Engineer: The target is a bacterial VOC family protein, and the binder is a 90-residue minibinder. It covers a patch built mostly from strands, with a few loop residues at the rim. These are the starting sequences.

Target: MRQSARTSPSSCAIASAVDRTRTVSLTFDHIHLISADPKAAAAWYEDILGGEIGADYTLRGAPQINVRLGGMTVIIRGRRPGEQPVSTRSMADFGVESERYSSHNEWGTDHFGYTYHGDLKAFCESIRAKGATFAVEPWEFSPGGLLCYVAAPDGVSIEIVQARS

Starting binder: GERELTITIERVRYGGVEYEILEPIAVFRRENGEPVIVVRVRYRRLDSGDSSVETSTVDLDPDELDIPPDADPDVIFRKMDFELRKLLLR

What does that patch offer, and how does the binder meet it?

Analyst: The patch mixes small and greasy target residues (I53, G54, A55, Y57, I75) with charged ones (D29, E52, D56, R60, R68). In the starting model, the binder's I9, Y14, F77 and F82 cover the first kind. Its D74, R78, K79 and R85 form salt bridges with the second. Every structure and binding effect we discuss is computed, not measured.

Engineer: Trial 1 is R11V/T57V, on strands 2 and 5 of the binder. What happens?

Analyst: The pair is predicted to bind much more weakly, so the start remains the current lead. R11 only grazes target Y57 and T57 touches nothing steadily, yet the variant has no dependable pose. Those contacts don't explain so large a loss, and the pair can't be split.

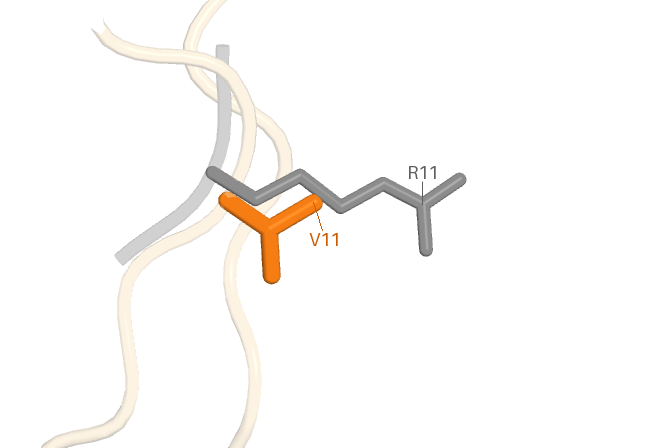
Close-up of R11V laid onto the earlier design's pose, old side chain gray and new one orange; no target residue, which would be blue, is close enough to be drawn. In every panel, a dashed line is a polar contact in that particular model; the discussion ignores those that don't recur across predictions.

Engineer: Trial 2 joins E4D on strand 1, E31I on strand 3 and F82Q on helix 1. How does it fare?

Analyst: This trio is computed to be strongly unfavorable, and the lead stays. E4 and E31 have no steady target contact, while F82 packs against target E52, I53, G54 and R68. The model can't place the variant reliably. Trading an aromatic ring for a polar chain is a likely contributor, though the trial doesn't isolate it.

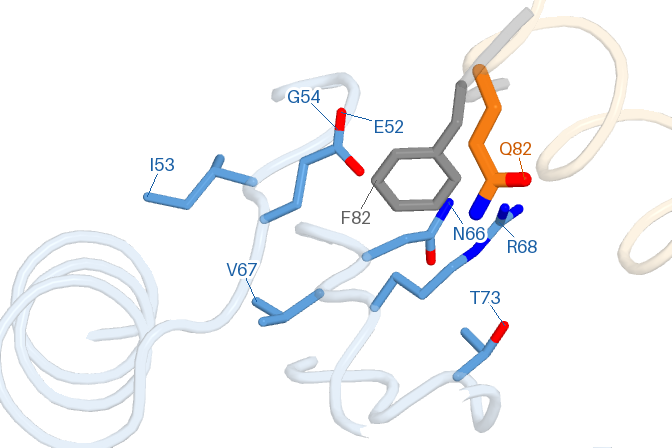
Close-up of F82Q laid onto the earlier design's pose, with target residues E52, I53, G54, N66, V67, R68 and T73.

Engineer: Trial 3 is R13Y/P24I, on strands 2 and 3. Does it help?

Analyst: It is predicted to bind more tightly and becomes the current lead. R13 sits near target K39, like charge facing like. Y13 removes that clash but keeps the packing on target D56 and the hydrogen bond between the two backbones. Charge relief probably helps, but P24I came along, and position 24 has no steady target contact before or after.

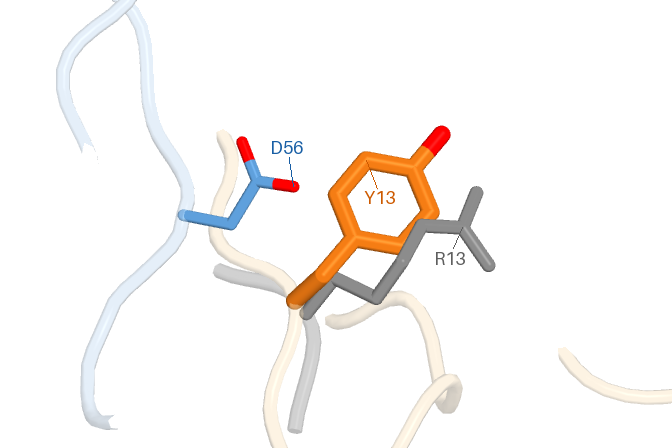
Close-up of R13Y with target residue D56.

Engineer: Trial 4 is R11E/D81W, on strand 2 and helix 1. What do the predictions say?

Analyst: Binding is predicted to be much weaker, so the lead holds. D81 packs on target G54 and A55, and its side chain hydrogen-bonds to A55's backbone and to N66. Tryptophan is far bulkier and has no charge, so it probably can't replace that. R11E may share the blame, and no pose is clear enough to tell.

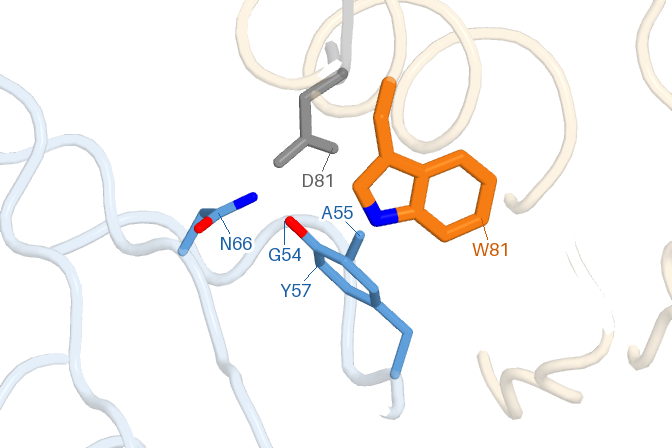
Close-up of D81W laid onto the earlier design's pose, with target residues G54, A55, Y57 and N66.

Engineer: Trial 5 is a single substitution, S56R on strand 5. Does it matter, that far from the target?

Analyst: Yes, it is computed to be favorable, and it joins the current lead. Neither S56 nor R56 makes a steady target contact, so the interface doesn't explain the gain.

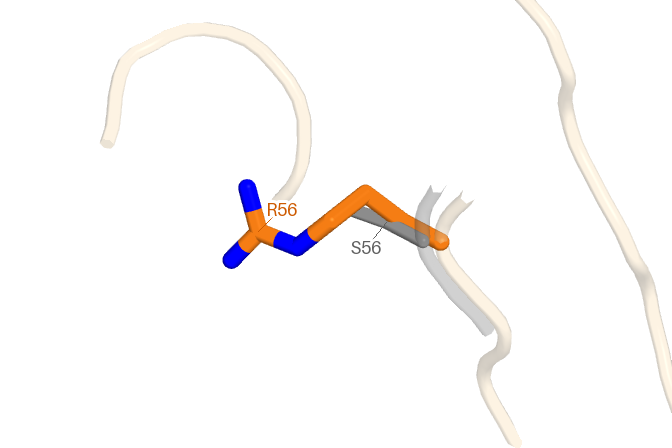
Close-up of S56R; no target residue is close enough to be drawn.

Engineer: Trial 6 is Y13F/R78M. One is on strand 2, the other on helix 1. What changes?

Analyst: The pair is predicted to bind more weakly and is dropped. F13 keeps the contacts Y13 had with target D56. M78 still packs on target I75 but loses R78's salt bridge with D29, since methionine carries no charge. That loss is the likelier cause, though the two substitutions weren't separated.

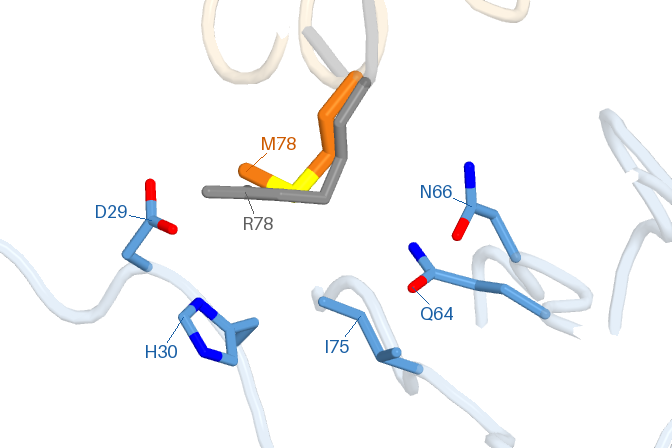
Close-up of R78M with target residues D29, H30, Q64, N66 and I75.

Engineer: Trial 7 combines R11N and Y14F on strand 2 with F77L on helix 1. And the result?

Analyst: It is computed to be highly unfavorable, so the lead is unchanged. Y14 packs on target G54 and A55, F77 on A55 and Y57, and R11 barely meets Y57. The variant's pose is too uncertain to read. Leucine in place of the F77 ring may cost packing, but any of the three could be responsible.

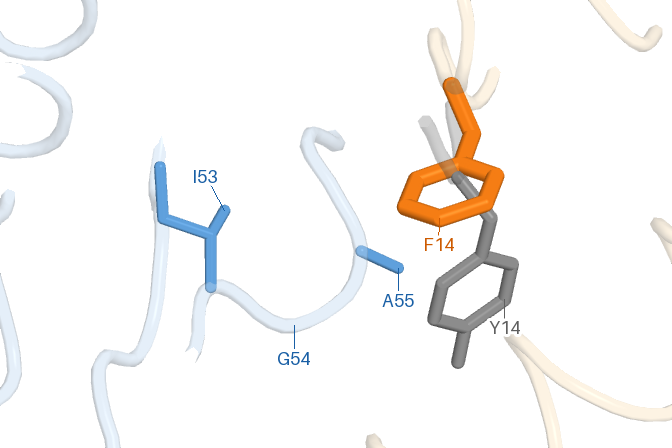
Close-up of Y14F with target residues I53, G54 and A55.

Engineer: Trial 8 is D66Y/D81S/F82W, one loop residue and two neighbors on helix 1. Does the target accept them?

Analyst: Apparently not: it is predicted to bind much more weakly, and the lead stands. D66 hydrogen-bonds to target T27 but sits near D29, a like charge. D81 and F82 hold the contacts already described. Serine is shorter than aspartate and uncharged, so it may reach less well, but without a credible pose the three can't be ranked.

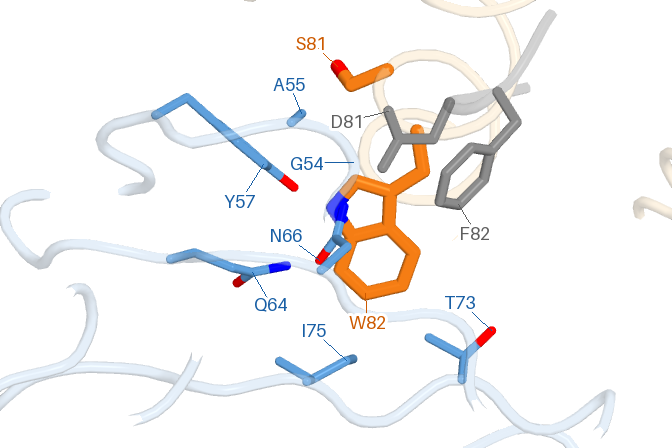
Close-up of F82W and D81S laid onto the earlier design's pose, with target residues G54, A55, Y57, Q64, N66, T73 and I75.

Engineer: Trial 9 tests R78Y alone, on helix 1. Can tyrosine stand in for arginine there?

Analyst: It is computed to be about neutral, so the current lead is kept. The salt bridge with target D29 gives way to a hydrogen bond with the same residue, and Y78 packs on D29, T73 and I75. Broader packing plausibly offsets the lost charge.

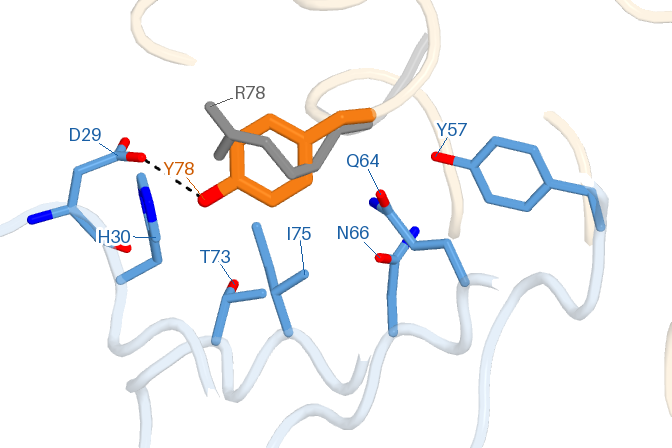
Close-up of R78Y with target residues D29, H30, Y57, Q64, N66, T73 and I75.

Engineer: Trial 10 is Y14L alone, on strand 2. Is a greasy side chain enough?

Analyst: No, it is predicted to bind much more weakly and isn't adopted. L14 still packs on target A55 but gives up G54, and D81 loses G54 too. F82 picks up N66 and V67, without making up the difference. Leucine probably lacks the broad, flat face of the tyrosine ring.

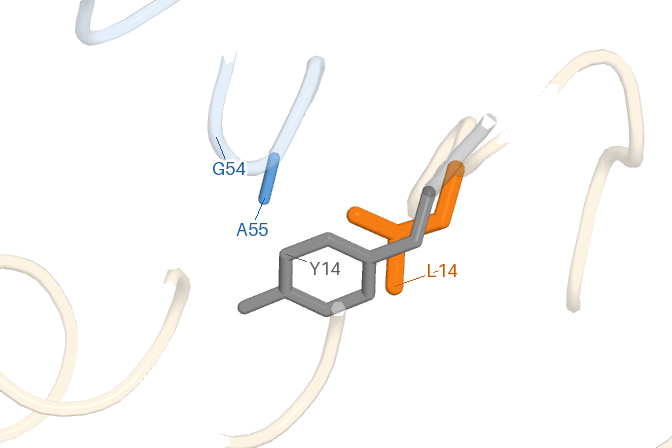
Close-up of Y14L with target residues G54 and A55.

Engineer: Trial 11 is R78T alone, back on helix 1. What does a short side chain do?

Analyst: It is computed to be unfavorable, and R78 remains. T78 loses the salt bridge with target D29 and only skims Y57, Q64, N66 and I75, while D81 gains some packing on N66. Threonine is probably too short, and it has no charge to offer D29.

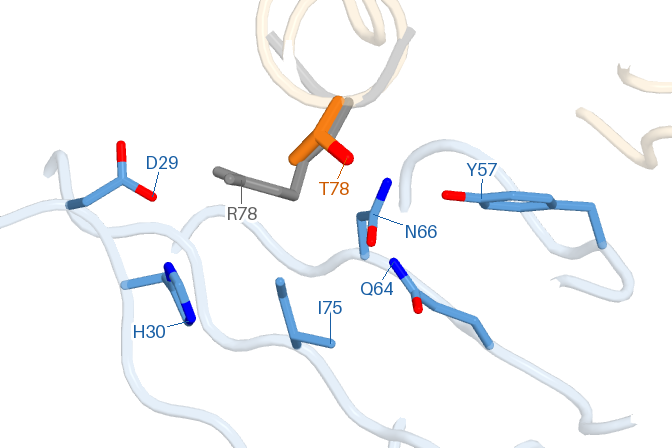
Close-up of R78T with target residues D29, H30, Y57, Q64, N66 and I75.

Engineer: Trial 12 is Y14N alone. Would a small polar residue suit strand 2 there?

Analyst: Binding is predicted to drop sharply, and the lead doesn't move. Y14 covers target G54 and A55, and with N14 the model finds no convincing pose. Asparagine likely offers too little nonpolar surface for that small, smooth patch.

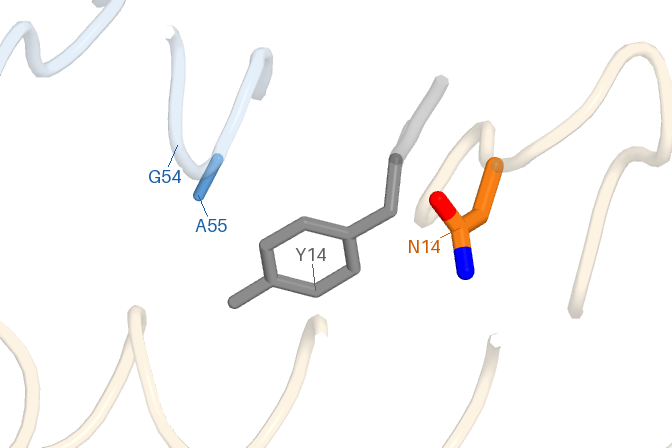
Close-up of Y14N laid onto the earlier design's pose, with target residues G54 and A55.

Engineer: Trial 13 is D81E/F82V on helix 1. Both look conservative. Are they tolerated?

Analyst: They are computed to be very unfavorable together, so neither is kept. Glutamate keeps the charge of D81 but is longer, and valine is much smaller than the F82 ring. Either could disturb the contacts with target G54, A55 and N66 or with E52, I53 and R68. The unreliable pose leaves the shares unknown.

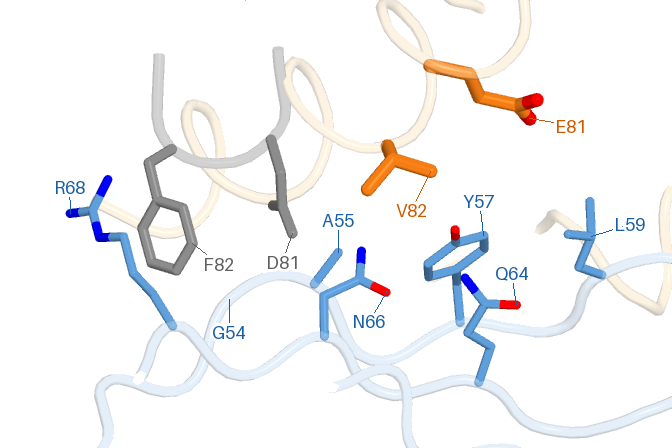
Close-up of F82V and D81E laid onto the earlier design's pose, with target residues G54, A55, Y57, L59, Q64, N66 and R68.

Engineer: Trial 14 brings R11V back on strand 2, now with S51G and P68T in loops. Does it fare differently?

Analyst: It does: the trio is predicted to bind more tightly and becomes the current lead. V11 only brushes target Y57, as R11 did, and positions 51 and 68 have no steady contact either way. The contacts don't explain the gain. R11V is evidently tolerated in this background, which leaves T57V under suspicion in trial 1, though the background has changed since.

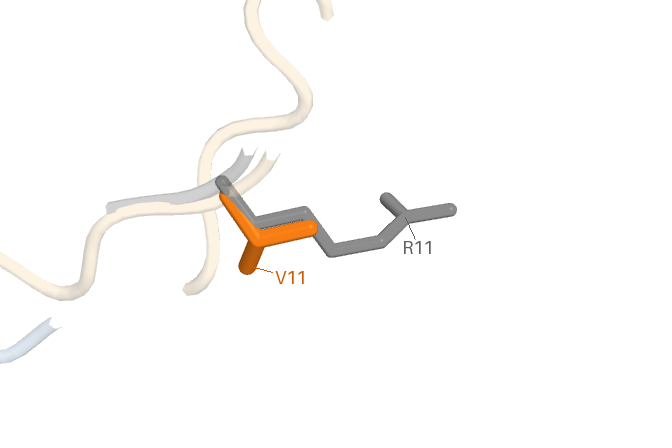
Close-up of R11V; no target residue is close enough to be drawn.

Engineer: Trial 15 is I9M/F82M, a loop residue and a helix 1 residue. Can methionine fill both places?

Analyst: The pair is predicted to bind more weakly and is set aside. M9 only grazes target Y57, where I9 packs. M82 keeps E52 and R68 but loses I53, G54 and V67. A flexible chain probably covers less than the ring, though both positions lose packing.

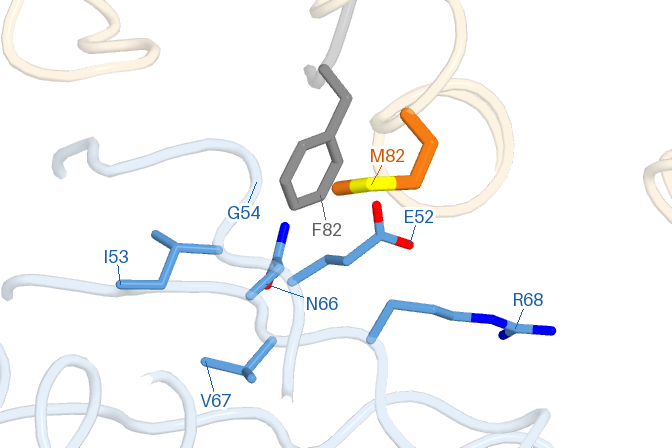
Close-up of F82M with target residues E52, I53, G54, N66, V67 and R68.

Engineer: Trial 16 is I9V/F82T, at the same two positions. Does going smaller change the picture?

Analyst: It is computed to be strongly unfavorable, and the lead stays put. V9 has only a light touch on target Y57, and T82 keeps E52 alone. R78 gains packing on N66 and T73, which doesn't compensate. Lost bulk is the likely reason, most visibly at 82, but the pair remains unresolved.

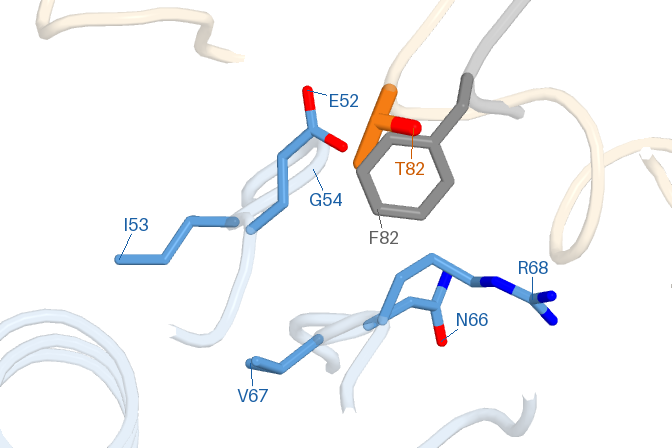
Close-up of F82T with target residues E52, I53, G54, N66, V67 and R68.

Engineer: Trial 17 is Y13R/R78H, on strand 2 and helix 1. Does arginine at 13 work now?

Analyst: The pair is predicted to bind much more weakly and is rejected. R13 gains a salt bridge with target D56 but again crowds the like-charged K39. H78 keeps a hydrogen bond to D29 and packs on T73 rather than I75. The returning charge clash may matter, but the two effects are mixed.

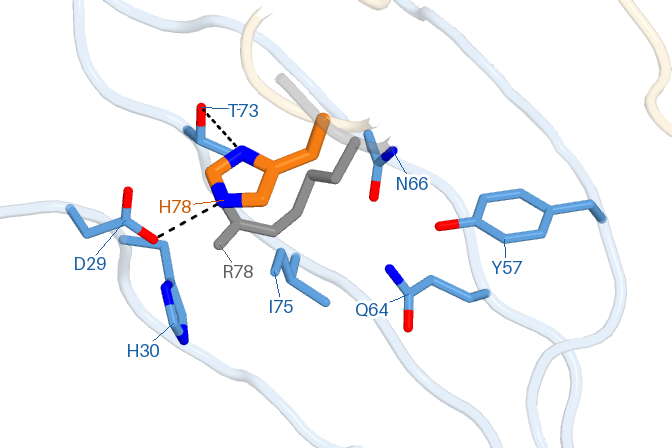
Close-up of R78H with target residues D29, H30, Y57, Q64, N66, T73 and I75.

Engineer: So which design stands at the end?

Analyst: The lead from trial 14, carrying R11V/R13Y/P24I/S51G/S56R/P68T. It is predicted to bind much more tightly than the start.

Final binder: GERELTITIEVVYYGGVEYEILEIIAVFRRENGEPVIVVRVRYRRLDSGDGSVETRTVDLDPDELDITPDADPDVIFRKMDFELRKLLLR

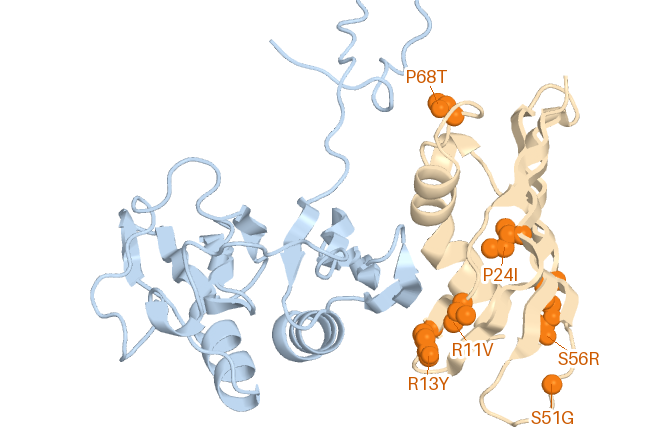
The whole final complex, target pale blue and binder pale orange, with the side chains that differ from the start as orange spheres.

Engineer: What does this target want from a binder?

Analyst: The predictions favor an aromatic residue at 14, over target G54 and A55. Tyrosine is the best seen, and leucine and asparagine each fail alone. Position 78 needs a side chain that both engages D29 and packs nearby: arginine and tyrosine come out level, while threonine is too short.

Other lessons are less certain. F82 looks like the right bulk for the E52 to G54 stretch and R68, since every replacement appears in a weaker combination, but none was tried alone. The same holds for D81, with its hydrogen bonds to A55 and N66. At 13, tyrosine seems better than arginine, which sits too near K39. I9 and F77 supply packing around Y57, and their replacements also came only in company.

The salt bridges from D74 to R60, K79 to D29 and R85 to E52 persist in the final model but were never tested. What to avoid, then, is shrinking the aromatic residues, losing the hold on D29, or placing positive charge beside K39. The gain from S56R is a reminder that residues away from the interface can matter too, for reasons the contacts don't show.